The target was a DUF306 domain-containing protein from Cellulomonas, and its binder was a helical miniprotein of 70 residues. The site combined a helix rich in aromatic side chains with neighboring loops and strands. All structures and outcomes here came from a computational model and remain unverified by experiment.

Target sequence: MRAGARAHGIRRAVRAGGAAATVLVVAACGTDSEAGFGMPTQQSVGQVPGERSDVEGVLRVEANGCFTLELDDGTRPWVVWPAGTTMDAEAAVLGTTRATDGDRLAGRGVLVDASALPGWENADSYAHAFGAFCDAEAVGVVALDEVDRR

Starting binder sequence: QSMDYEEEYLYILKEAEELLEIIKDEKAKRFLRVPKRKLTKVYESGDYEEFEQERQMMQFKMKKIEELMQ

Here is the predicted structure of the unmutated complex.
């Protein structure tokens, strides 16, 4: 049974890296405090800087899995959700609100360039890795403080 | 299938590493590699609820990347 017992051999990297590997992993993920687990979220209201306004649009779930908000002007900024938002299948869930592709959303937030996202300057940050994949540099970002489905 | 916490981690880690070997697009690689590092951090913390949320999101991201590569 013990032959090939290193089935938990990947654990060697984790074990061998006691403090050092853990420190390296933490350092590599040092900007993950700006994004929620699984969902790109603000950690608190106002984390993404800028002048707040009412926002309204149609939620889109893009083919690559990115959430964008289609505004009346035809733009589709990448959505950074309020803290506490989770994903269930292809729906965003916050409290009693469940939103998926095609739902109309209304809320408050800020429209910013991707470069305004906390941590953006670090290409390995969660905000940059997720935002670059979701084309946030081209389409911009809507960071929501609150949101509801209409 | 009944897998323990460590087996779940090693399984998803292996799946992610295999996919990363064939992705050519650097944005797609980073989109998967960064959350993979977080998954390891969360696993090491012992917070199973947080790990399960991150594991499910990782599976979702891998699925979407695989679909784009068709």
């Amino acid at each position: 049974m013990r032959a090939g017992a290193r089935a938990h051999g990947i654990r060697r990297a984790v074990r061998a890296g006691g403090a050092a590997a853990t420190v390296l992993v933490v350092a590599a993920c040092g900007t993950d405090s700006e994004a929620g687990f699984g969902m790109p979220t603000q950690q608190s209201v106002g984390q993404v800087p800028g002048e707040r306004s009412d926002v309204e649009g149609v939620l889109r779930v893009e083919a690559n899995g990115c959430f964008t908000l289609e505004l009346d002007d035809g733009t589709r900024p990448w959505v950074v959700w309020p803290a506490g938002t989770t994903m269930d299948a292809e729906a965003a869930v916050l409290g009693t609100t469940r939103a998926t592709d095609g739902d109309r959303l209304a809320g408050r937030g800020v429209l910013v360039d991707a470069s305004a996202l906390p941590g953006w300057e670090n290409a390995d940050s969660y905000a940059h890795a997720f935002g670059a994949f979701c084309d946030a540099e081209a389409v911009g970002v809507v960071a929501l403080d609150e949101v509801d489905r209409r | 299938q009944s897998m323990d916490y460590e087996e779940e981690y090693l399984y998803i880690l292996k799946e992610a590493e295999e996919l990363l070997e064939i992705i050519k697009d650097e944005k797609a690689k980073r989109f998967l590699r960064v959350p993979k590092r977080k998954l390891t951090k969360v696993y090491e913390s012992g917070d199973y609820e947080e790990f399960e949320q991150e594991r499910q999101m990782m599976q979702f991201k891998m699925k979407k990347i695989e679909e784009l590569m068709q």

At the outset, the binder's second helix lay against target Asp124, Ala129, Phe130, Ala132 and Phe133. Its third helix reached target Asn64, Gly65, Met87, Glu90 and Phe130. Each replacement was made in the binder and compared with the template, meaning the best design up to that point.

The first mutant, K38T, altered a second-helix lysine that only grazed target Ala35 and Phe37. The calculation showed no real preference, and the template was kept. The binder shifted, Thr38 brushed target Tyr126, and binder Val34 left target Asp124. One marginal contact had apparently been traded for another.

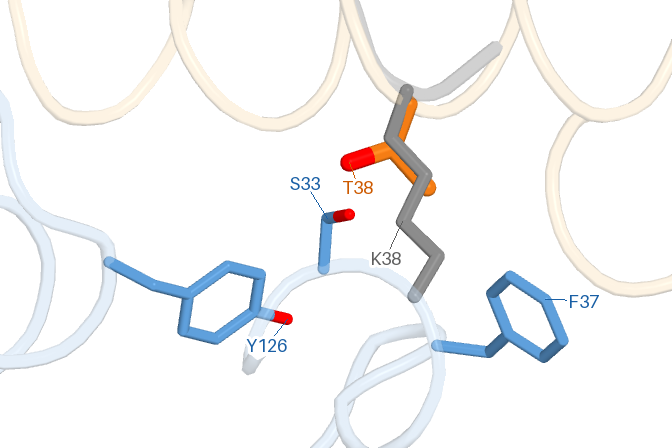
K38T near target Ser33, Phe37 and Tyr126, with the old binder overlaid on the new pose, the old side chain gray, the new one orange and target residues blue. Dashes in these pictures mark polar contacts in a single prediction; the text follows the consensus of the predictions, so the two can differ.

K27D reversed the charge of a second-helix residue resting on target Ala132. It was predicted to boost binding and entered the template. Aspartate touched the same alanine, so the contacts did not explain the gain.

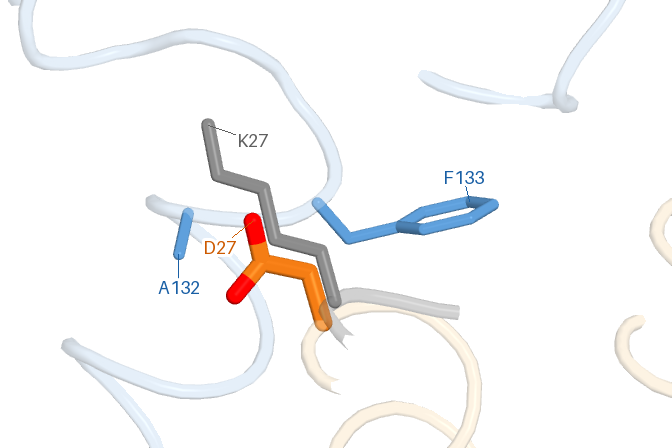
K27D beside target Ala132 and Phe133.

In P35M+K41E+E50Y, only Pro35 had been engaging the target, at Phe37 and Phe130. The modelled interface improved, and all three replacements were carried forward. None of the new side chains made a lasting contact, but the binder settled differently: its Phe31 reached target Ala129, while its Arg37 and Lys61 hydrogen-bonded to the backbones of target Asp124 and Gly65, respectively. Removing a proline may have relaxed the second helix, though that effect was not isolated.

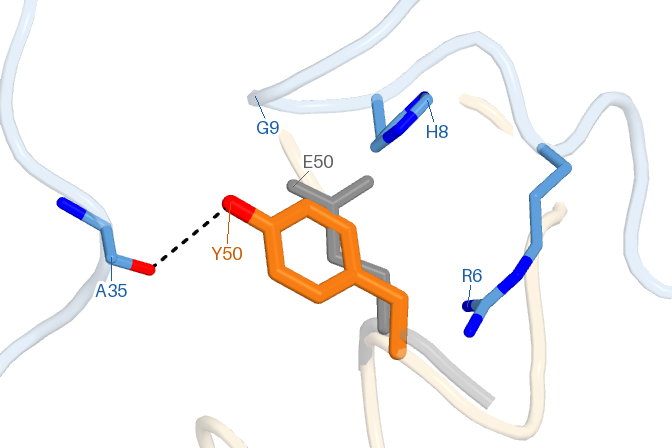
E50Y with target Arg6, His8, Gly9 and Ala35, the old binder superimposed on the new pose.

S45A+D47N changed the end of the second helix and the following loop, where neither residue had a stable target partner. The prediction was essentially level, leaving the template unchanged. The new residues likewise stayed out of the interface.

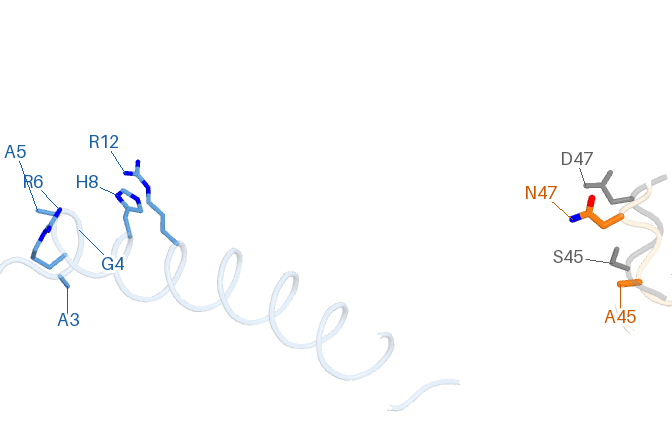
S45A+D47N with target Ala3, Gly4, Ala5, Arg6, His8 and Arg12.

M35K+K61I replaced a methionine with no regular contact and a third-helix lysine that bonded to the target's Gly65 backbone and leaned on its Phe130. This mutant came out ahead in the prediction and became the template. Lys35 lay against target Tyr126 and hydrogen-bonded to it, Ile61 met target Phe133, and binder Arg30 slipped off target Ala123. A hydrophobic side chain plausibly suited the aromatic patch better than a charged one, but either replacement could have contributed.

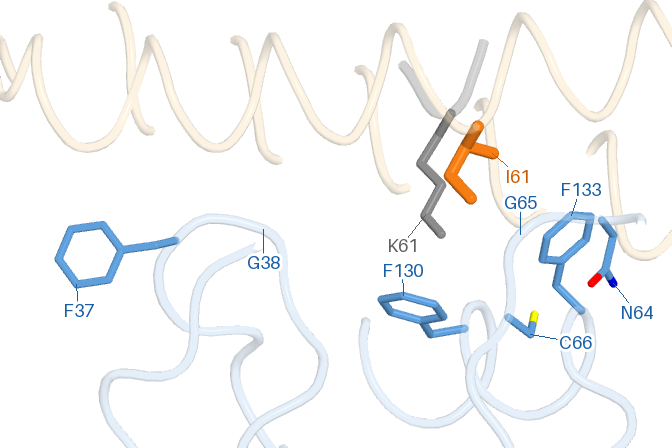
K61I among target Phe37, Gly38, Asn64, Gly65, Cys66, Phe130 and Phe133.

A28L enlarged a second-helix alanine that sat against target Phe133. It was strongly disfavored by the calculation and was discarded. Leucine still touched the ring, but the binder moved and its Ile61 lost Phe133. The extra bulk probably prevented both helices from approaching that ring together.

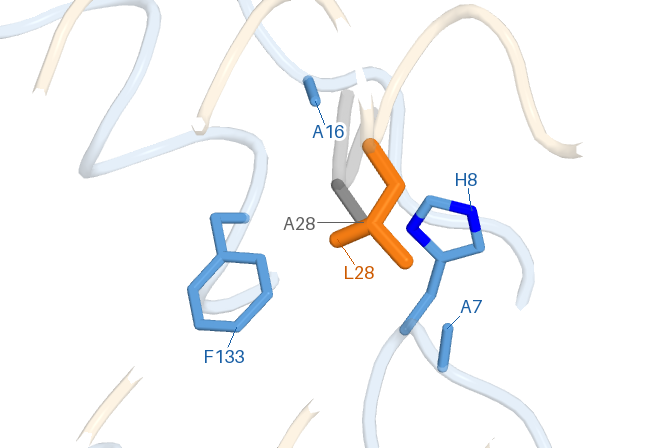
A28L with target Ala7, His8, Ala16 and Phe133, the old binder laid over the new pose.

F60I removed a third-helix ring that covered target Gly65, Met87 and Glu90. The modelled interface deteriorated sharply, so Phe60 stayed. In the shifted complex, Ile60 touched target Phe37 instead, and binder Ile61 again parted from target Phe133. A flat ring can lie close over glycine and alongside methionine, a fit that the shorter, branched isoleucine presumably could not reproduce.

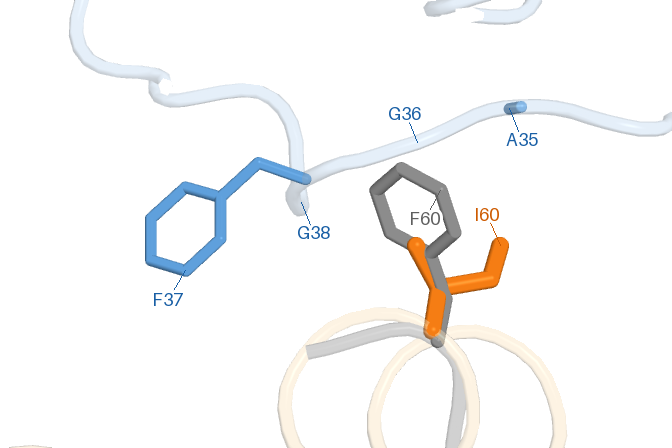
F60I with target Ala35, Gly36, Phe37 and Gly38, the old binder aligned to the new pose.

F31Y+L68V involved both contacting helices: Phe31 lay on target Ala129, Phe130 and Phe133, and Leu68 on target Ala63 and Asn64. The pair was computed to be unfavorable and was dropped. Both positions kept their partners, although binder Val34 lost target Asp124. A hydroxyl in a hydrophobic patch or looser packing by valine might have been responsible.

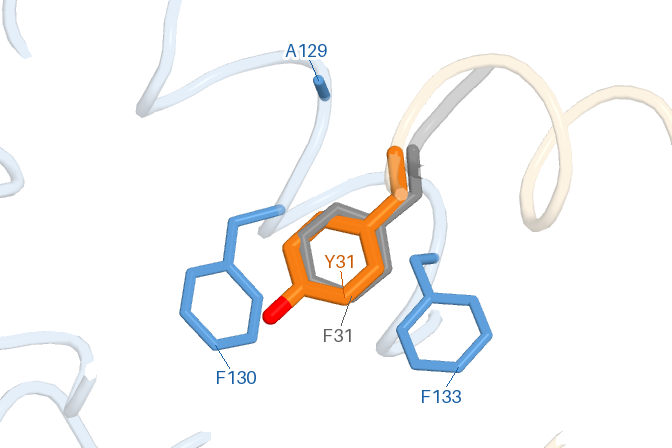
F31Y against target Ala129, Phe130 and Phe133.

R30N+K64Y replaced two salt-bridging residues. Arg30 had paired with target Asp124, and Lys64 with target Glu90 while also touching target Asn64. The mutant fell far behind in the prediction and was set aside. Asn30 bonded to the backbone of target Ala123, and Tyr64 met target Ala63, Asn64 and Phe133. Both bridges vanished, and as the binder moved, its Phe60 left target Met87 and Glu90 and its Ile61 left target Phe133. The new contacts seemed poor compensation, though the blame could not be divided between the replacements.

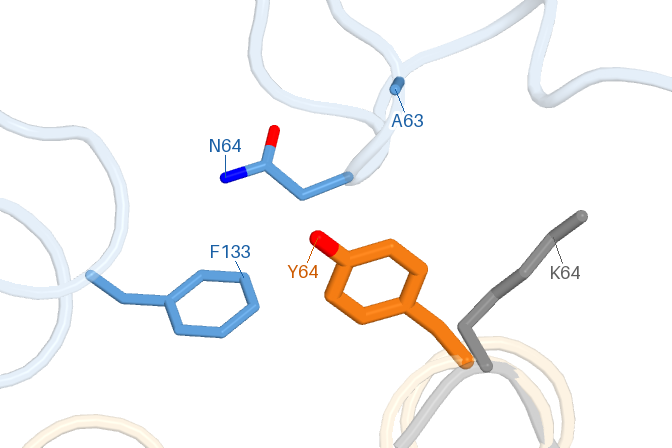
K64Y with target Ala63, Asn64 and Phe133, the old binder overlaid on the new pose.

K35M+M57T took away the lysine bonded to target Tyr126 and shortened a third-helix methionine lying on target Gly38 and Met87. The calculation favored it, making it the new template. Met35 only skimmed Tyr126, while Thr57 stayed on Gly38 and hydrogen-bonded to its backbone. The binder shifted, and its Ile61 gained target Gly65. Threonine may have suited the exposed loop backbone, and the lysine's hydrogen bond was evidently dispensable in this setting.

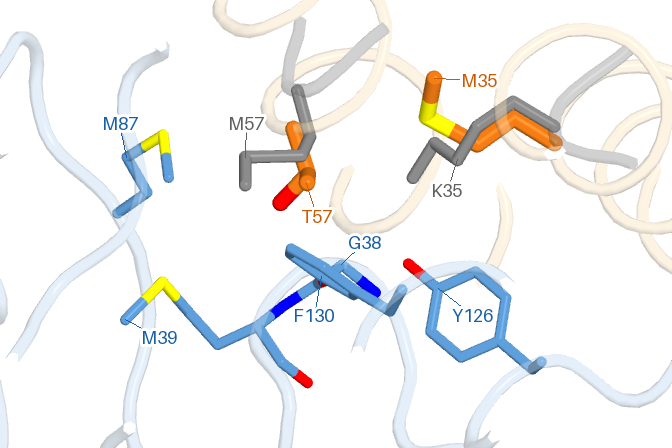
K35M+M57T with target Gly38, Met39, Met87, Tyr126 and Phe130.

Y43E+T57Q exchanged that threonine on target Gly38, along with a second-helix tyrosine that had no settled contact. Predicted binding hardly moved, and the template stood. Glu43 found no partner, while Gln57 lost the hydrogen bond but reached across target Gly38, Met87 and Phe130. Broader packing perhaps offset the missing bond.

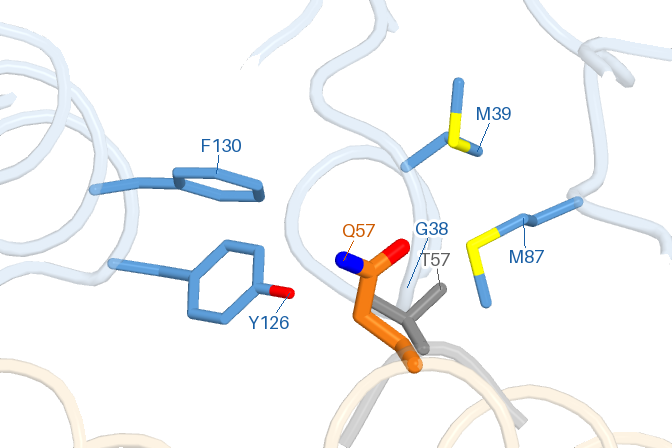
T57Q with target Gly38, Met39, Met87, Tyr126 and Phe130.

Y5H altered a first-helix residue outside the interface. It was predicted to diminish binding and was not kept. His5 made no contact either, yet target Phe37 exchanged binder Tyr50 for binder Met35, Leu39 and Met58. Any cause was presumably indirect, perhaps in the packing of the binder's own helices.

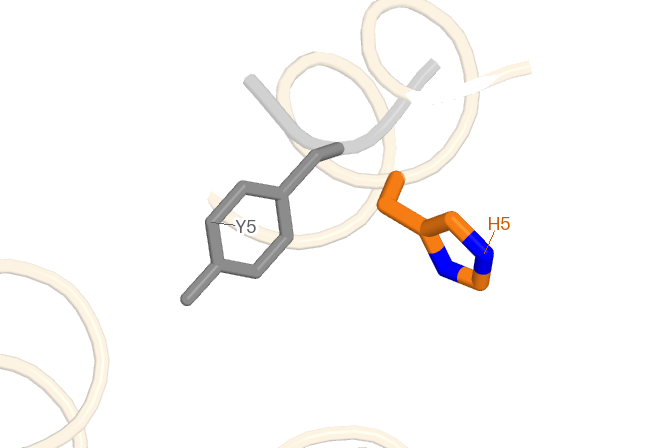
Y5H, with the old binder superimposed on the new pose and no target residue near enough to draw.

Q53N shortened a third-helix glutamine at the fringe of target Phe37 and Gly38. The mutant came out about even in the prediction and was not adopted. In an adjusted pose, Asn53 rested on target Thr86 and binder Phe31 gained target Tyr126. Binder Tyr50 left target Phe37, and binder Glu54 traded its hydrogen bond to target Gly38 for simple packing, so gains and losses apparently cancelled.

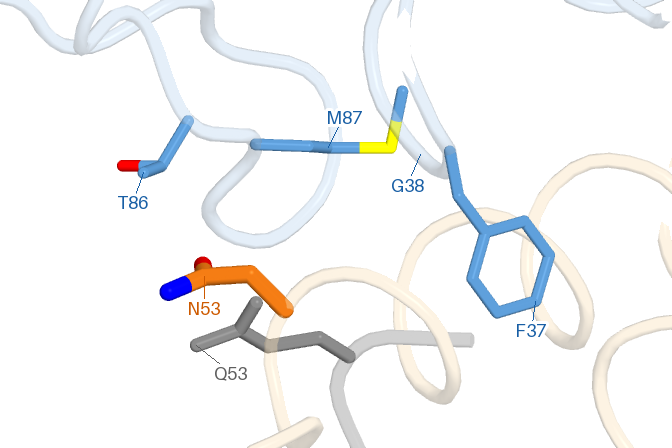
Q53N with target Phe37, Gly38, Thr86 and Met87.

F31L substituted an aliphatic side chain for the ring on target Ala129, Phe130 and Phe133. It was computed to be favorable and joined the template. Leucine kept the same partners, and binder Met35 and Ile61 both gained target Phe130, although binder Tyr50 lost target Phe37. The smaller side chain probably let its neighbors close around Phe130.

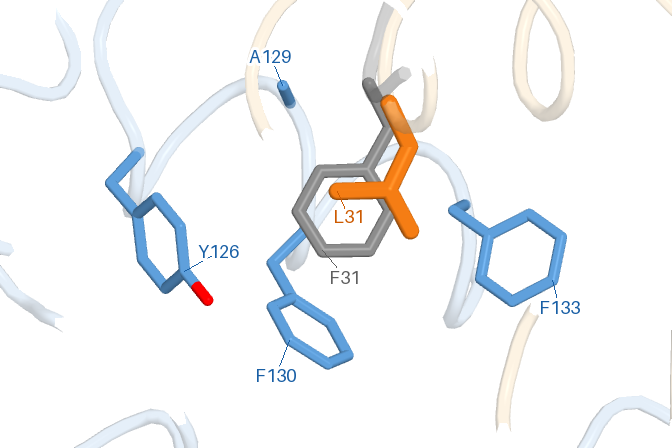
F31L with target Tyr126, Ala129, Phe130 and Phe133.

R33K+Q56R changed a second-helix arginine with no consistent contact and a third-helix glutamine that brushed target Met87. The calculation was indifferent, so the template remained. Lys33 and Arg56 were just as peripheral, and binder Tyr50's return to target Phe37 brought no evident benefit.

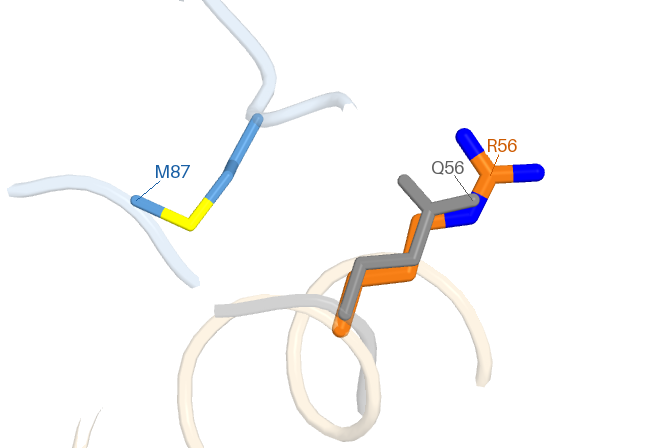
Q56R beside target Met87.

Q53N+E66K revisited Gln53, by then resting on target Thr86, together with a third-helix glutamate that lacked a target partner. The modelled interface neither improved nor deteriorated appreciably, and neither replacement was retained. Asn53 kept Thr86 and, like binder Tyr50, gained target Phe37, while Lys66 stayed free. Either amide seemed adequate at position 53.

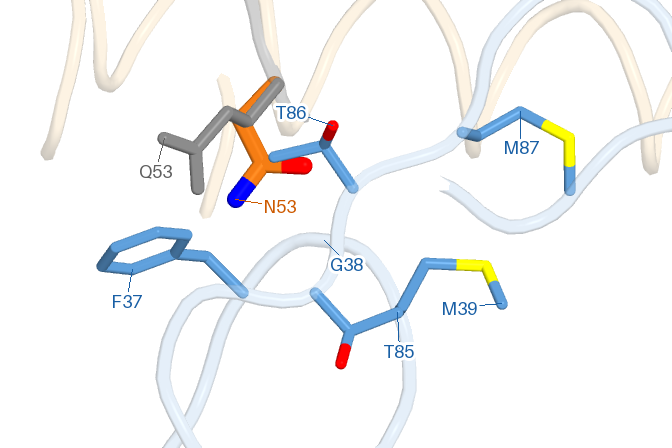
Q53N with target Phe37, Gly38, Met39, Thr85, Thr86 and Met87, the old binder laid over the new pose.

Q56R alone replaced the glutamine that lightly touched target Met87. Predicted binding stayed much the same, as did the template. Arginine lay more fully against the methionine, but this contact at the rim appeared to matter little.

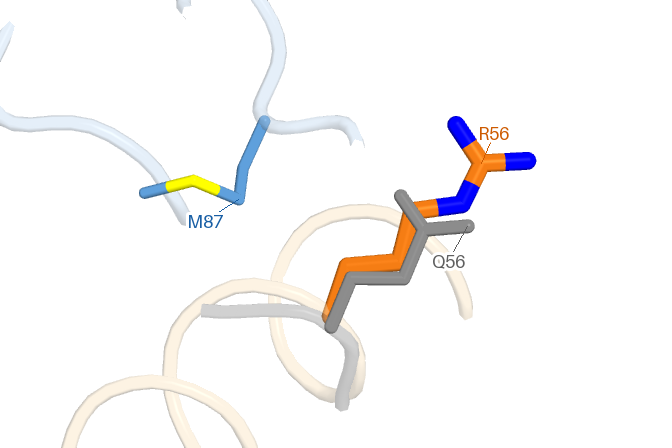
Q56R next to target Met87.

The best design therefore carried K27D+L31 substitution F31L's leucine together with P35M+K41E+E50Y+M57T+K61I. It came out far ahead of the starting binder in the prediction, and its interface was modelled with confidence.

Final binder sequence: QSMDYEEEYLYILKEAEELLEIIKDEDAKRLLRVMKRKLTEVYESGDYEYFEQERQTMQFIMKKIEELMQ

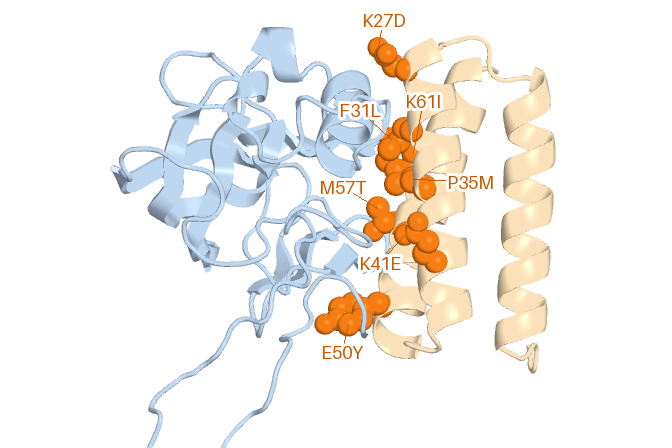
The final complex, with the target pale blue, the binder pale orange and side chains that differ from the start shown as orange spheres.

Overall, the predictions favored close hydrophobic packing around target Phe130 and Phe133. Binder position 28 did best as a small alanine and position 31 as leucine, with Met35, Ile61 and Ile65 completing the cluster and Asp27 on target Ala132. On the third helix, the preferred design kept the Phe60 ring over target Gly65 and Met87, a positive Lys64 beside target Glu90, and Leu68 against target Ala63 and Asn64. Polar side chains suited the target's exposed backbone, with binder Arg37 bonding to Asp124, Glu54 to Gly38 and Thr57 to Met39, although glutamine appeared to serve about as well at position 57.

The calculation argued most strongly against bulk at position 28, losing the ring at position 60, and replacing Arg30 and Lys64 together. Each of those mutants pulled binder Ile61 away from target Phe133. It also disfavored F31Y+L68V and the distant Y5H, whereas the replacements tried at peripheral positions 33, 43, 45, 47, 53, 56 and 66 made little predicted difference.